Scientist: The target is a bacterial DNA base-flipping protein: MDNHDSFPQRVYQIVAAIPEGYVTTYGEIAALAGSPRAARQVGGVLKRLPEGSRLPWHRVVNRQGVISLTGPDLQRQRQALLSEGVMVSGDGHIDMLRYRWRY

The starting minibinder is: QFDFDEEEFLSDEELEAAAEALGLDDEDKADADILLDSMEKTLSEDEIIEEIIRQGRKNGNPAQAKYGVLKFRRKRAQ

The two are predicted to dock like this:
Amino acid sequence: MDNHDSFPQRVYQIVAAIPEGYVTTYGEIAALAGSPRAARQVGGVLKRLPEGSRLPWHRVVNRQGVISLTGPDLQRQRQALLSEGVMVSGDGHIDMLRYRWRY
Amino acid sequence: QFDFDEEEFLSDEELEAAAEALGLDDEDKADADILLDSMEKTLSEDEIIEEIIRQGRKNGNPAQAKYGVLKFRRKRAQ
């Protein structure tokens, strides 16, 4: 990781590295990006991704292993994770002991 | 006359102080912010508040729900 990259660019690089079949948290991305207290800013960076982005932001969940979204957006993220072999309950819970990314 | 309305006067600093008093860390706040920013603008106030409360219940974090409601109501006051 280049130490001259902006915080959003560091976030993008980390999210792009999450392998299919795994998830991580906003807080872990913030720590990996060098700003461990910036989980809120990670959420904002990912929300501002353009439509059609190929970054696997669907692999990012909260500390409890829960999809933070609701309604149709929750189901879209859930379906994306299911298609990658990540088990997600109907209300968005994931077994983090099984699926958490270990880099 | 009656001016007791805690939601109407919370600045950014006051909201952060409330989060600190509630014992929330940066991840709890991030999670609450993500939900608030993702909810459809067509949802009623009651529907939004119910989702915020449901988030706190799902996460076992009732303080997070209080924070979310305070932040939501501040946005509405703008």

Colleague: All structures and binding outcomes here are predicted, not measured.

Scientist: Binder Lys58 hydrogen-bonds to the target's Asp91 backbone and rests against its His93. Could Lys58Tyr boost binding?

Colleague: No, it likely reduces binding. No reliable pose emerges, but tyrosine may be unable to replace lysine's flexible reach. The starting design remains our reference.

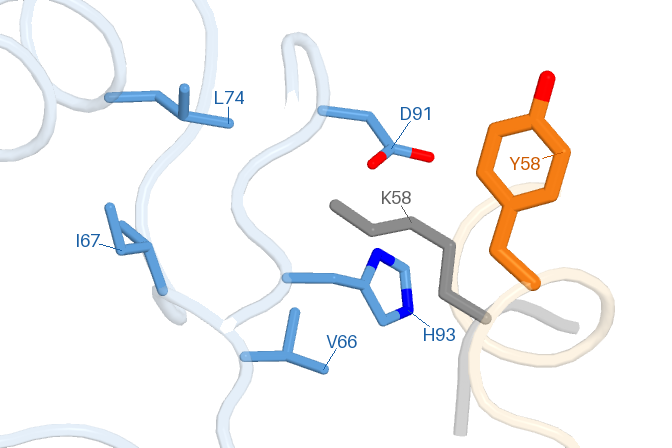
Lys58Tyr overlaid on the reference pose, with the old side chain gray, the new orange, and target residues including Asp91 and His93 blue. Each close-up shows one of several predicted models, with close polar atoms joined by dashes; the text goes by what most predictions agree on, which may be fewer bonds.

Scientist: Binder Asp25 pairs with target Arg63, Ile34 contacts target Tyr26, Gly43 and Ser68, and Arg54 has no steady partner. Do Asp25Glu, Ile34Gln and Arg54Tyr weaken binding?

Colleague: Yes, binding is predicted to weaken. The pose is uncertain, though polar glutamine may suit isoleucine's packing site poorly.

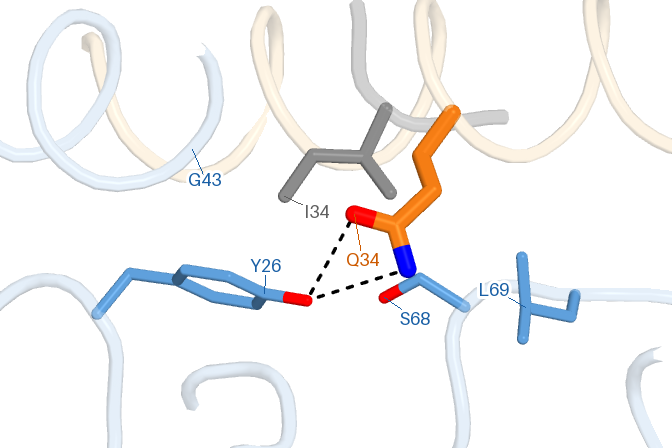
Ile34Gln beside target Tyr26, Gly43, Ser68 and Leu69.

Scientist: Binder Met39 leans on target Thr70. Is Met39Ala an improvement?

Colleague: Yes, a large predicted improvement, making this the reference. Alanine only grazes Thr70, but binder Ser38 gains hydrogen bonds to the target's Thr70 backbone and Asp73, and binder Ile34 reaches target Leu69. Less bulk probably lets the helix settle closer.

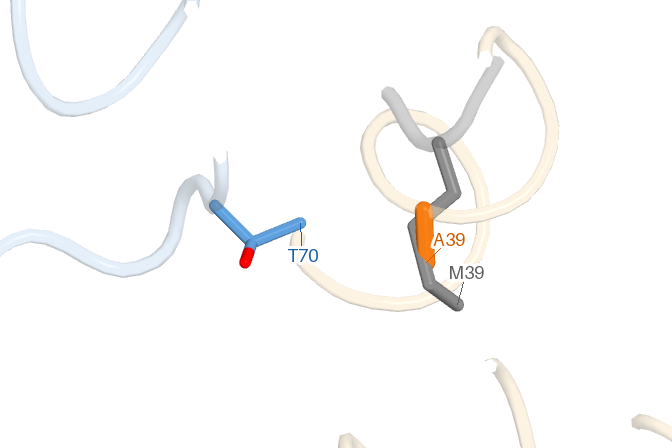
Met39Ala beside target Thr70.

Scientist: Binder Glu51, Lys58 and Tyr67 hydrogen-bond to the target's Thr70, Asp91 backbone and Arg40, respectively. True or false: Glu51Asn, Lys58Arg and Tyr67Gln would favor binding.

Colleague: False; they are expected to disfavor it strongly. The variant has no dependable placement. Altered reach could disrupt those bonds, but no substitution can be singled out.

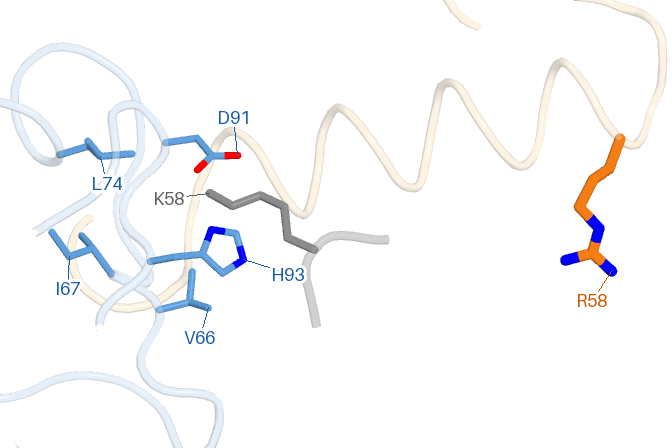
Lys58Arg overlaid on the reference pose near target Asp91 and His93.

Scientist: Binder Glu27 engages target Thr25, Gly27, Ala39 and Arg63; Lys29 lies against target Arg40; Asn59 meets target Asn62 and Gln64. Would Glu27Asp, Lys29Leu and Asn59Tyr compromise the hold?

Colleague: Yes, they likely compromise it. The shorter aspartate loses Thr25 and Ala39, and tyrosine trades the Asn62 hydrogen bond for contact with target Val66. Those losses may outweigh removing a positive charge beside Arg40.

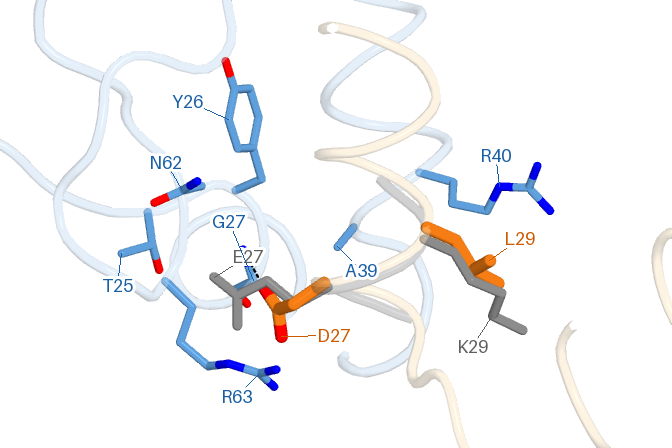
Glu27Asp and Lys29Leu near target Thr25, Gly27, Arg40 and Arg63.

Scientist: Binder Ile34 sits against target Tyr26, Ser38 and Lys41 engage target Asp73, and Tyr67 bonds to target Arg40. Could Ile34Leu, Ser38Met, Lys41Arg and Tyr67Thr boost binding?

Colleague: No, predicted binding drops sharply, with no trustworthy pose. Methionine cannot reproduce serine's hydroxyl hydrogen bonds, which is one possible cause.

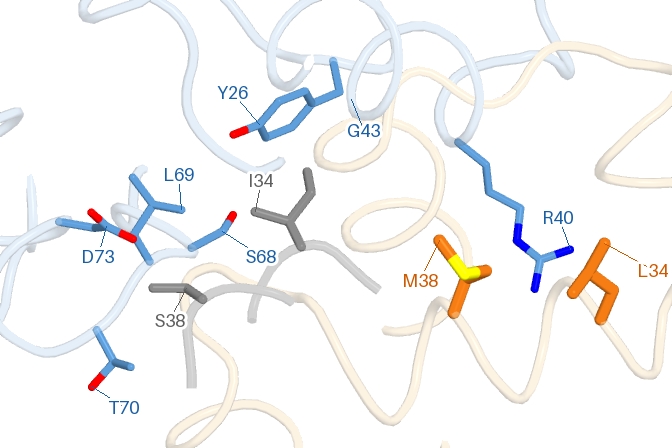
Ile34Leu and Ser38Met overlaid on the reference pose near target Tyr26, Leu69, Thr70 and Asp73.

Scientist: Binder Asp5 and Pro62 lack steady target contacts, Lys29 adjoins target Arg40, and Ala39 grazes target Thr70. Do Asp5Glu, Lys29Leu, Ala39Met and Pro62Leu make a weaker binder?

Colleague: Yes, weaker in the prediction. Binder Leu29 still meets Arg40, but Glu51 and Lys58 lose their hydrogen bonds to target Thr70 and Asp91. The restored methionine hardly reaches Thr70, and its bulk may displace neighboring contacts.

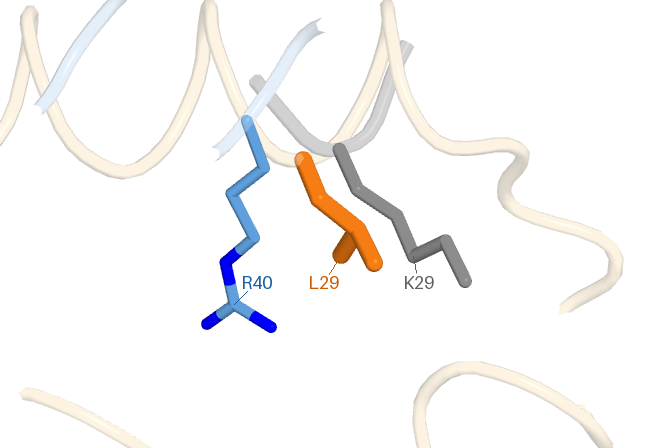
Lys29Leu beside target Arg40.

Scientist: Binder Ala21 has no steady partner, Lys29 adjoins target Arg40, Asp31 hydrogen-bonds to target Asn62 and Ser68, and Leu35 contacts target Thr70. Do Ala21Glu, Lys29Leu, Asp31Ala and Leu35Met improve binding?

Colleague: Yes, a predicted improvement, and the new reference. Binder Leu29 rests on Arg40, Ala31 and Met35 make only glancing contacts, and Glu51 gains packing against Thr70. Relieving repulsion with Arg40 may outweigh the lost hydrogen bonds, though that effect is not isolated.

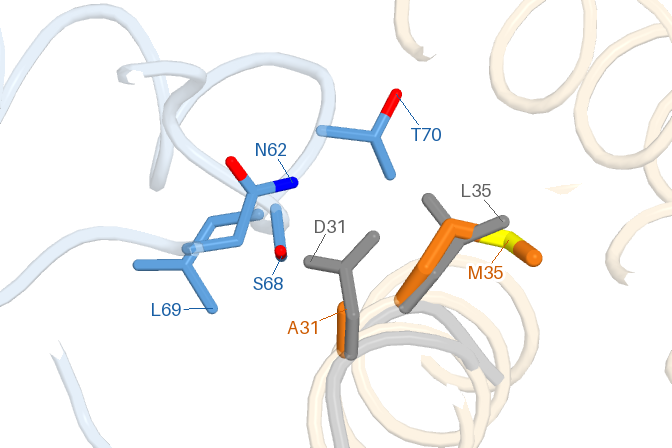
Asp31Ala and Leu35Met near target Asn62, Ser68 and Thr70.

Scientist: Binder Asp26 touches target Arg37, while Ala31 skims target Asn62 and Asn59 hydrogen-bonds to it. True or false: Asp26Ser, Ala31Asp and Asn59Tyr would favor binding.

Colleague: False; computed binding is far worse. Serine bonds to the target backbone at Arg37, Ala39 and Arg40, and aspartate recovers its hydrogen bonds. However, tyrosine again abandons Asn62 for target Val66, and binder Ala30 loses its packing, which may cancel those gains.

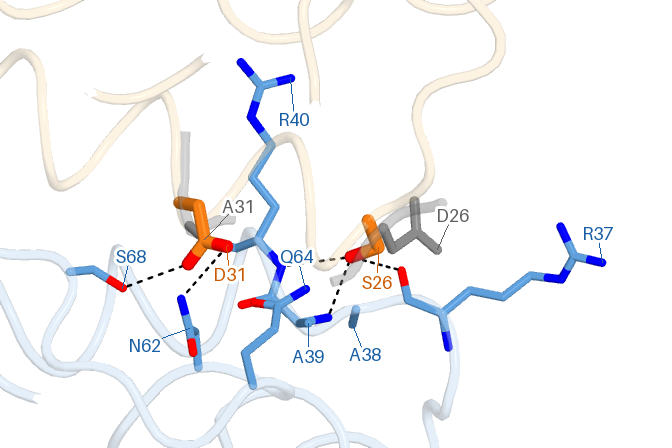
Asp26Ser and Ala31Asp near target Arg37, Arg40, Asn62 and Ser68.

Scientist: From the same reference, where binder Ile48 has no steady target contact, would Asp26Ser, Ala31Asp and Ile48Val compromise the hold?

Colleague: Unlikely; the modelled hold tightens, and this becomes the reference. Binder Ser26 bonds to the target backbone at Arg37, Ala39 and Arg40, and Asp31 to target Asn62 and Ser68. The contrast suggests Asn59Tyr harms the previous variant, although Val48, still without a partner, also differs.

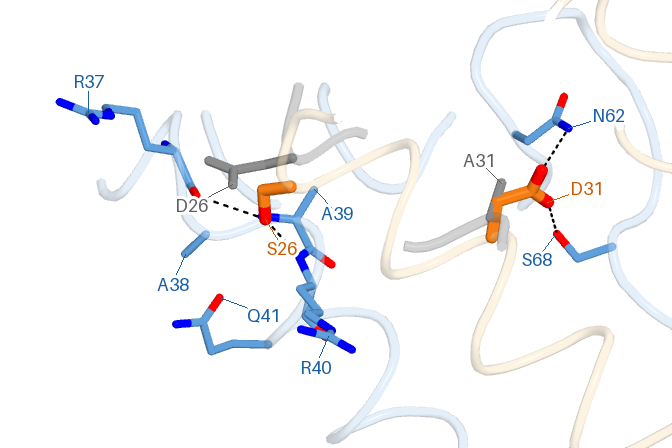
Asp26Ser and Ala31Asp near target Arg37, Ala39, Arg40, Asn62 and Ser68.

Scientist: Binder Leu29 contacts target Arg40, Ile34 fills the site by target Gly43, and Glu51 brushes target Thr70. Could Leu29Ile, Ile34Val and Glu51Leu boost binding?

Colleague: No, they likely reduce it greatly. Binder Ile29 and Leu51 pack against those partners, but the shorter valine loses Gly43, and binder Ser26 loses its bonds to Arg40. The helix probably sits less snugly.

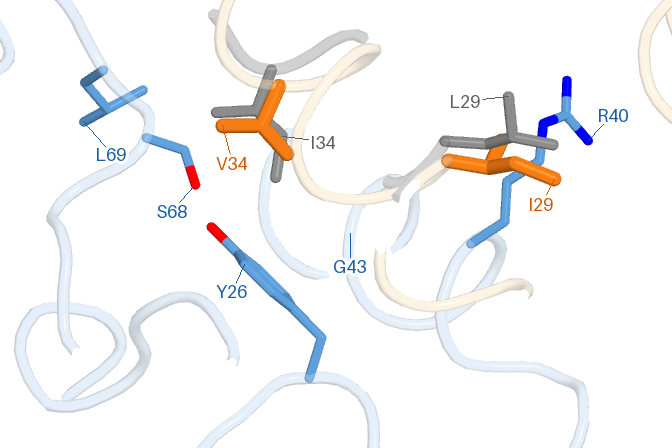
Ile34Val and Leu29Ile near target Tyr26, Arg40 and Gly43.

Scientist: Binder Glu27 forms a salt bridge with target Arg63 and a hydrogen bond to the target's Gly27 backbone. Does Glu27Thr weaken binding?

Colleague: Yes, predicted binding is much weaker. Threonine touches Arg63 but makes neither bond, presumably being both too short and uncharged.

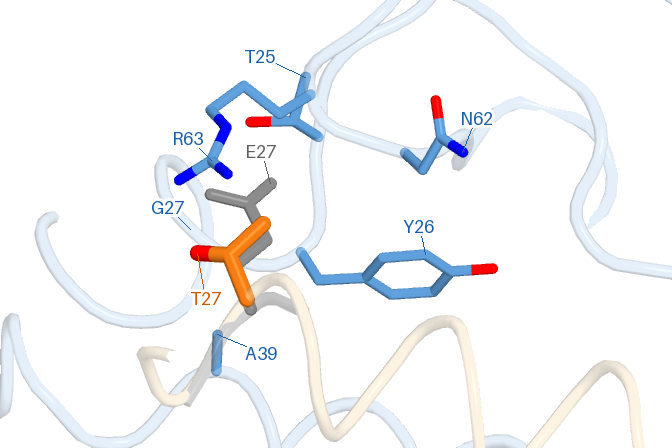
Glu27Thr near target Gly27 and Arg63.

Scientist: Binder Asp28 pairs with target Arg63, Leu29 contacts target Arg40, and Asp31 bonds to target Asn62 and Ser68. Are Asp28Phe, Leu29Phe and Asp31Thr an improvement?

Colleague: No, a large predicted regression. No convincing pose appears, so lost charge pairing and crowding by the rings are only possible explanations.

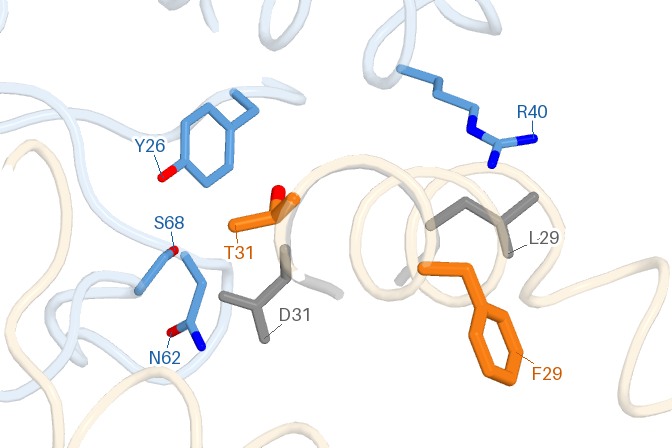
Asp31Thr and Leu29Phe overlaid on the reference pose near target Arg40, Asn62 and Ser68.

Scientist: Return to binder Glu27, bonded to target Gly27 and Arg63. True or false: Glu27Gln would favor binding.

Colleague: False; it is expected to disfavor binding heavily. Glutamine keeps most of the packing but loses the salt bridge and hydrogen bond, and binder Ser26 loses some backbone bonds too. Since size barely changes, the negative charge appears crucial.

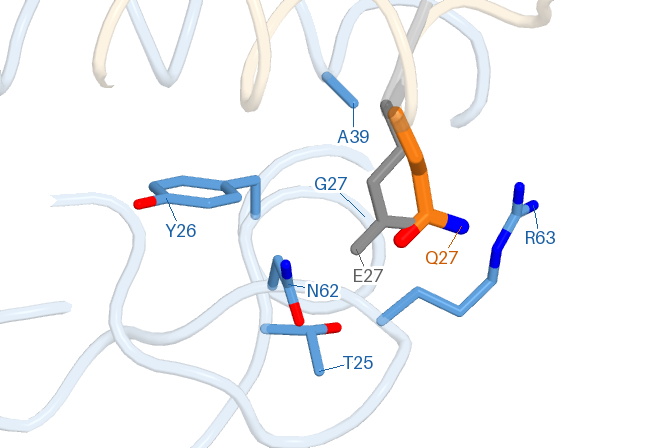
Glu27Gln near target Gly27, Ala39 and Arg63.

Scientist: Binder Ser26 grips the target backbone, Leu29 contacts target Arg40, and Lys41 pairs with target Asp73 near target Arg76. Would Ser26Asp, Leu29Met and Lys41Asp compromise the hold?

Colleague: Yes, severely, by prediction. Methionine keeps the Arg40 contact, but binder Asp26 merely touches target Arg37, and Asp41 has no steady partner. Losing the backbone bonds and salt bridge plausibly explains it.

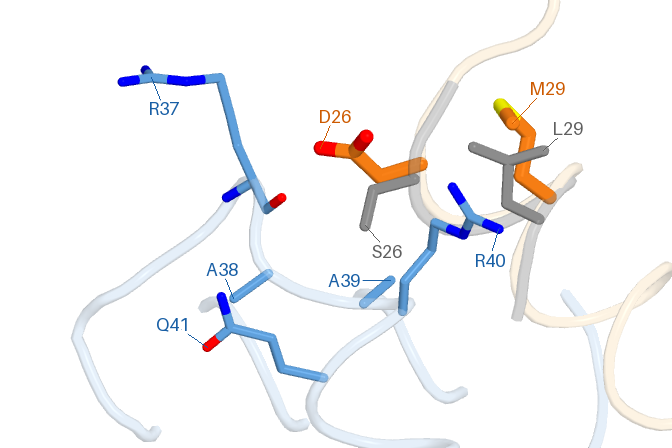
Ser26Asp and Leu29Met near target Arg37, Ala39 and Arg40.

Scientist: Binder Leu29 contacts target Arg40, Asp31 bonds to target Asn62 and Ser68, and Asp37 pairs with target Lys47. Could Leu29Glu, Asp31Ala and Asp37Glu boost binding?

Colleague: No, computed binding falls steeply. Binder Glu29 gains a salt bridge to Arg40, but Ala31 forfeits the hydrogen bonds and Glu37 touches Lys47 without bridging it. The new charge pair apparently cannot compensate.

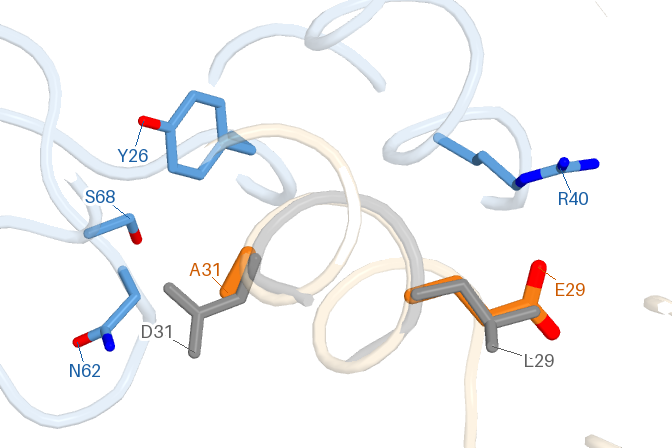
Asp31Ala and Leu29Glu near target Arg40, Asn62 and Ser68.

Scientist: Which design is best overall?

Colleague: The one carrying Ala21Glu, Asp26Ser, Lys29Leu, Leu35Met, Met39Ala and Ile48Val. It has a confidently modelled interface and is predicted to bind far better than the start: QFDFDEEEFLSDEELEAAAEELGLDSEDLADADIMLDSAEKTLSEDEVIEEIIRQGRKNGNPAQAKYGVLKFRRKRAQ

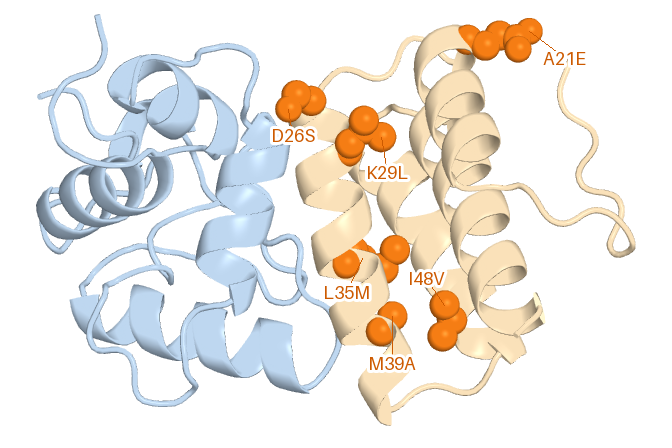
The final complex, with the target pale blue, the binder pale orange, and side chains differing from the start as orange spheres.

Scientist: What does this target want from a binder?

Colleague: The predictions favor an interface carried by the binder's second helix. Single substitutions give the clearest lessons: negatively charged Glu27 facing target Arg63, small Ala39 beside target Thr70, and, on the third helix, lysine over tyrosine at 58.

Combined substitutions suggest keeping the binder's Ser26, Asp31, Ser38 and Asn59 for hydrogen bonds, Leu29 and Ile34 for nonpolar packing, and Asp28, Asp37 and Lys41 for salt bridges. The predictions argue against neutralizing position 27 or adding bulk at 39 and, more tentatively, against a positive charge at 29, tyrosine at 59 or reshaping Ile34.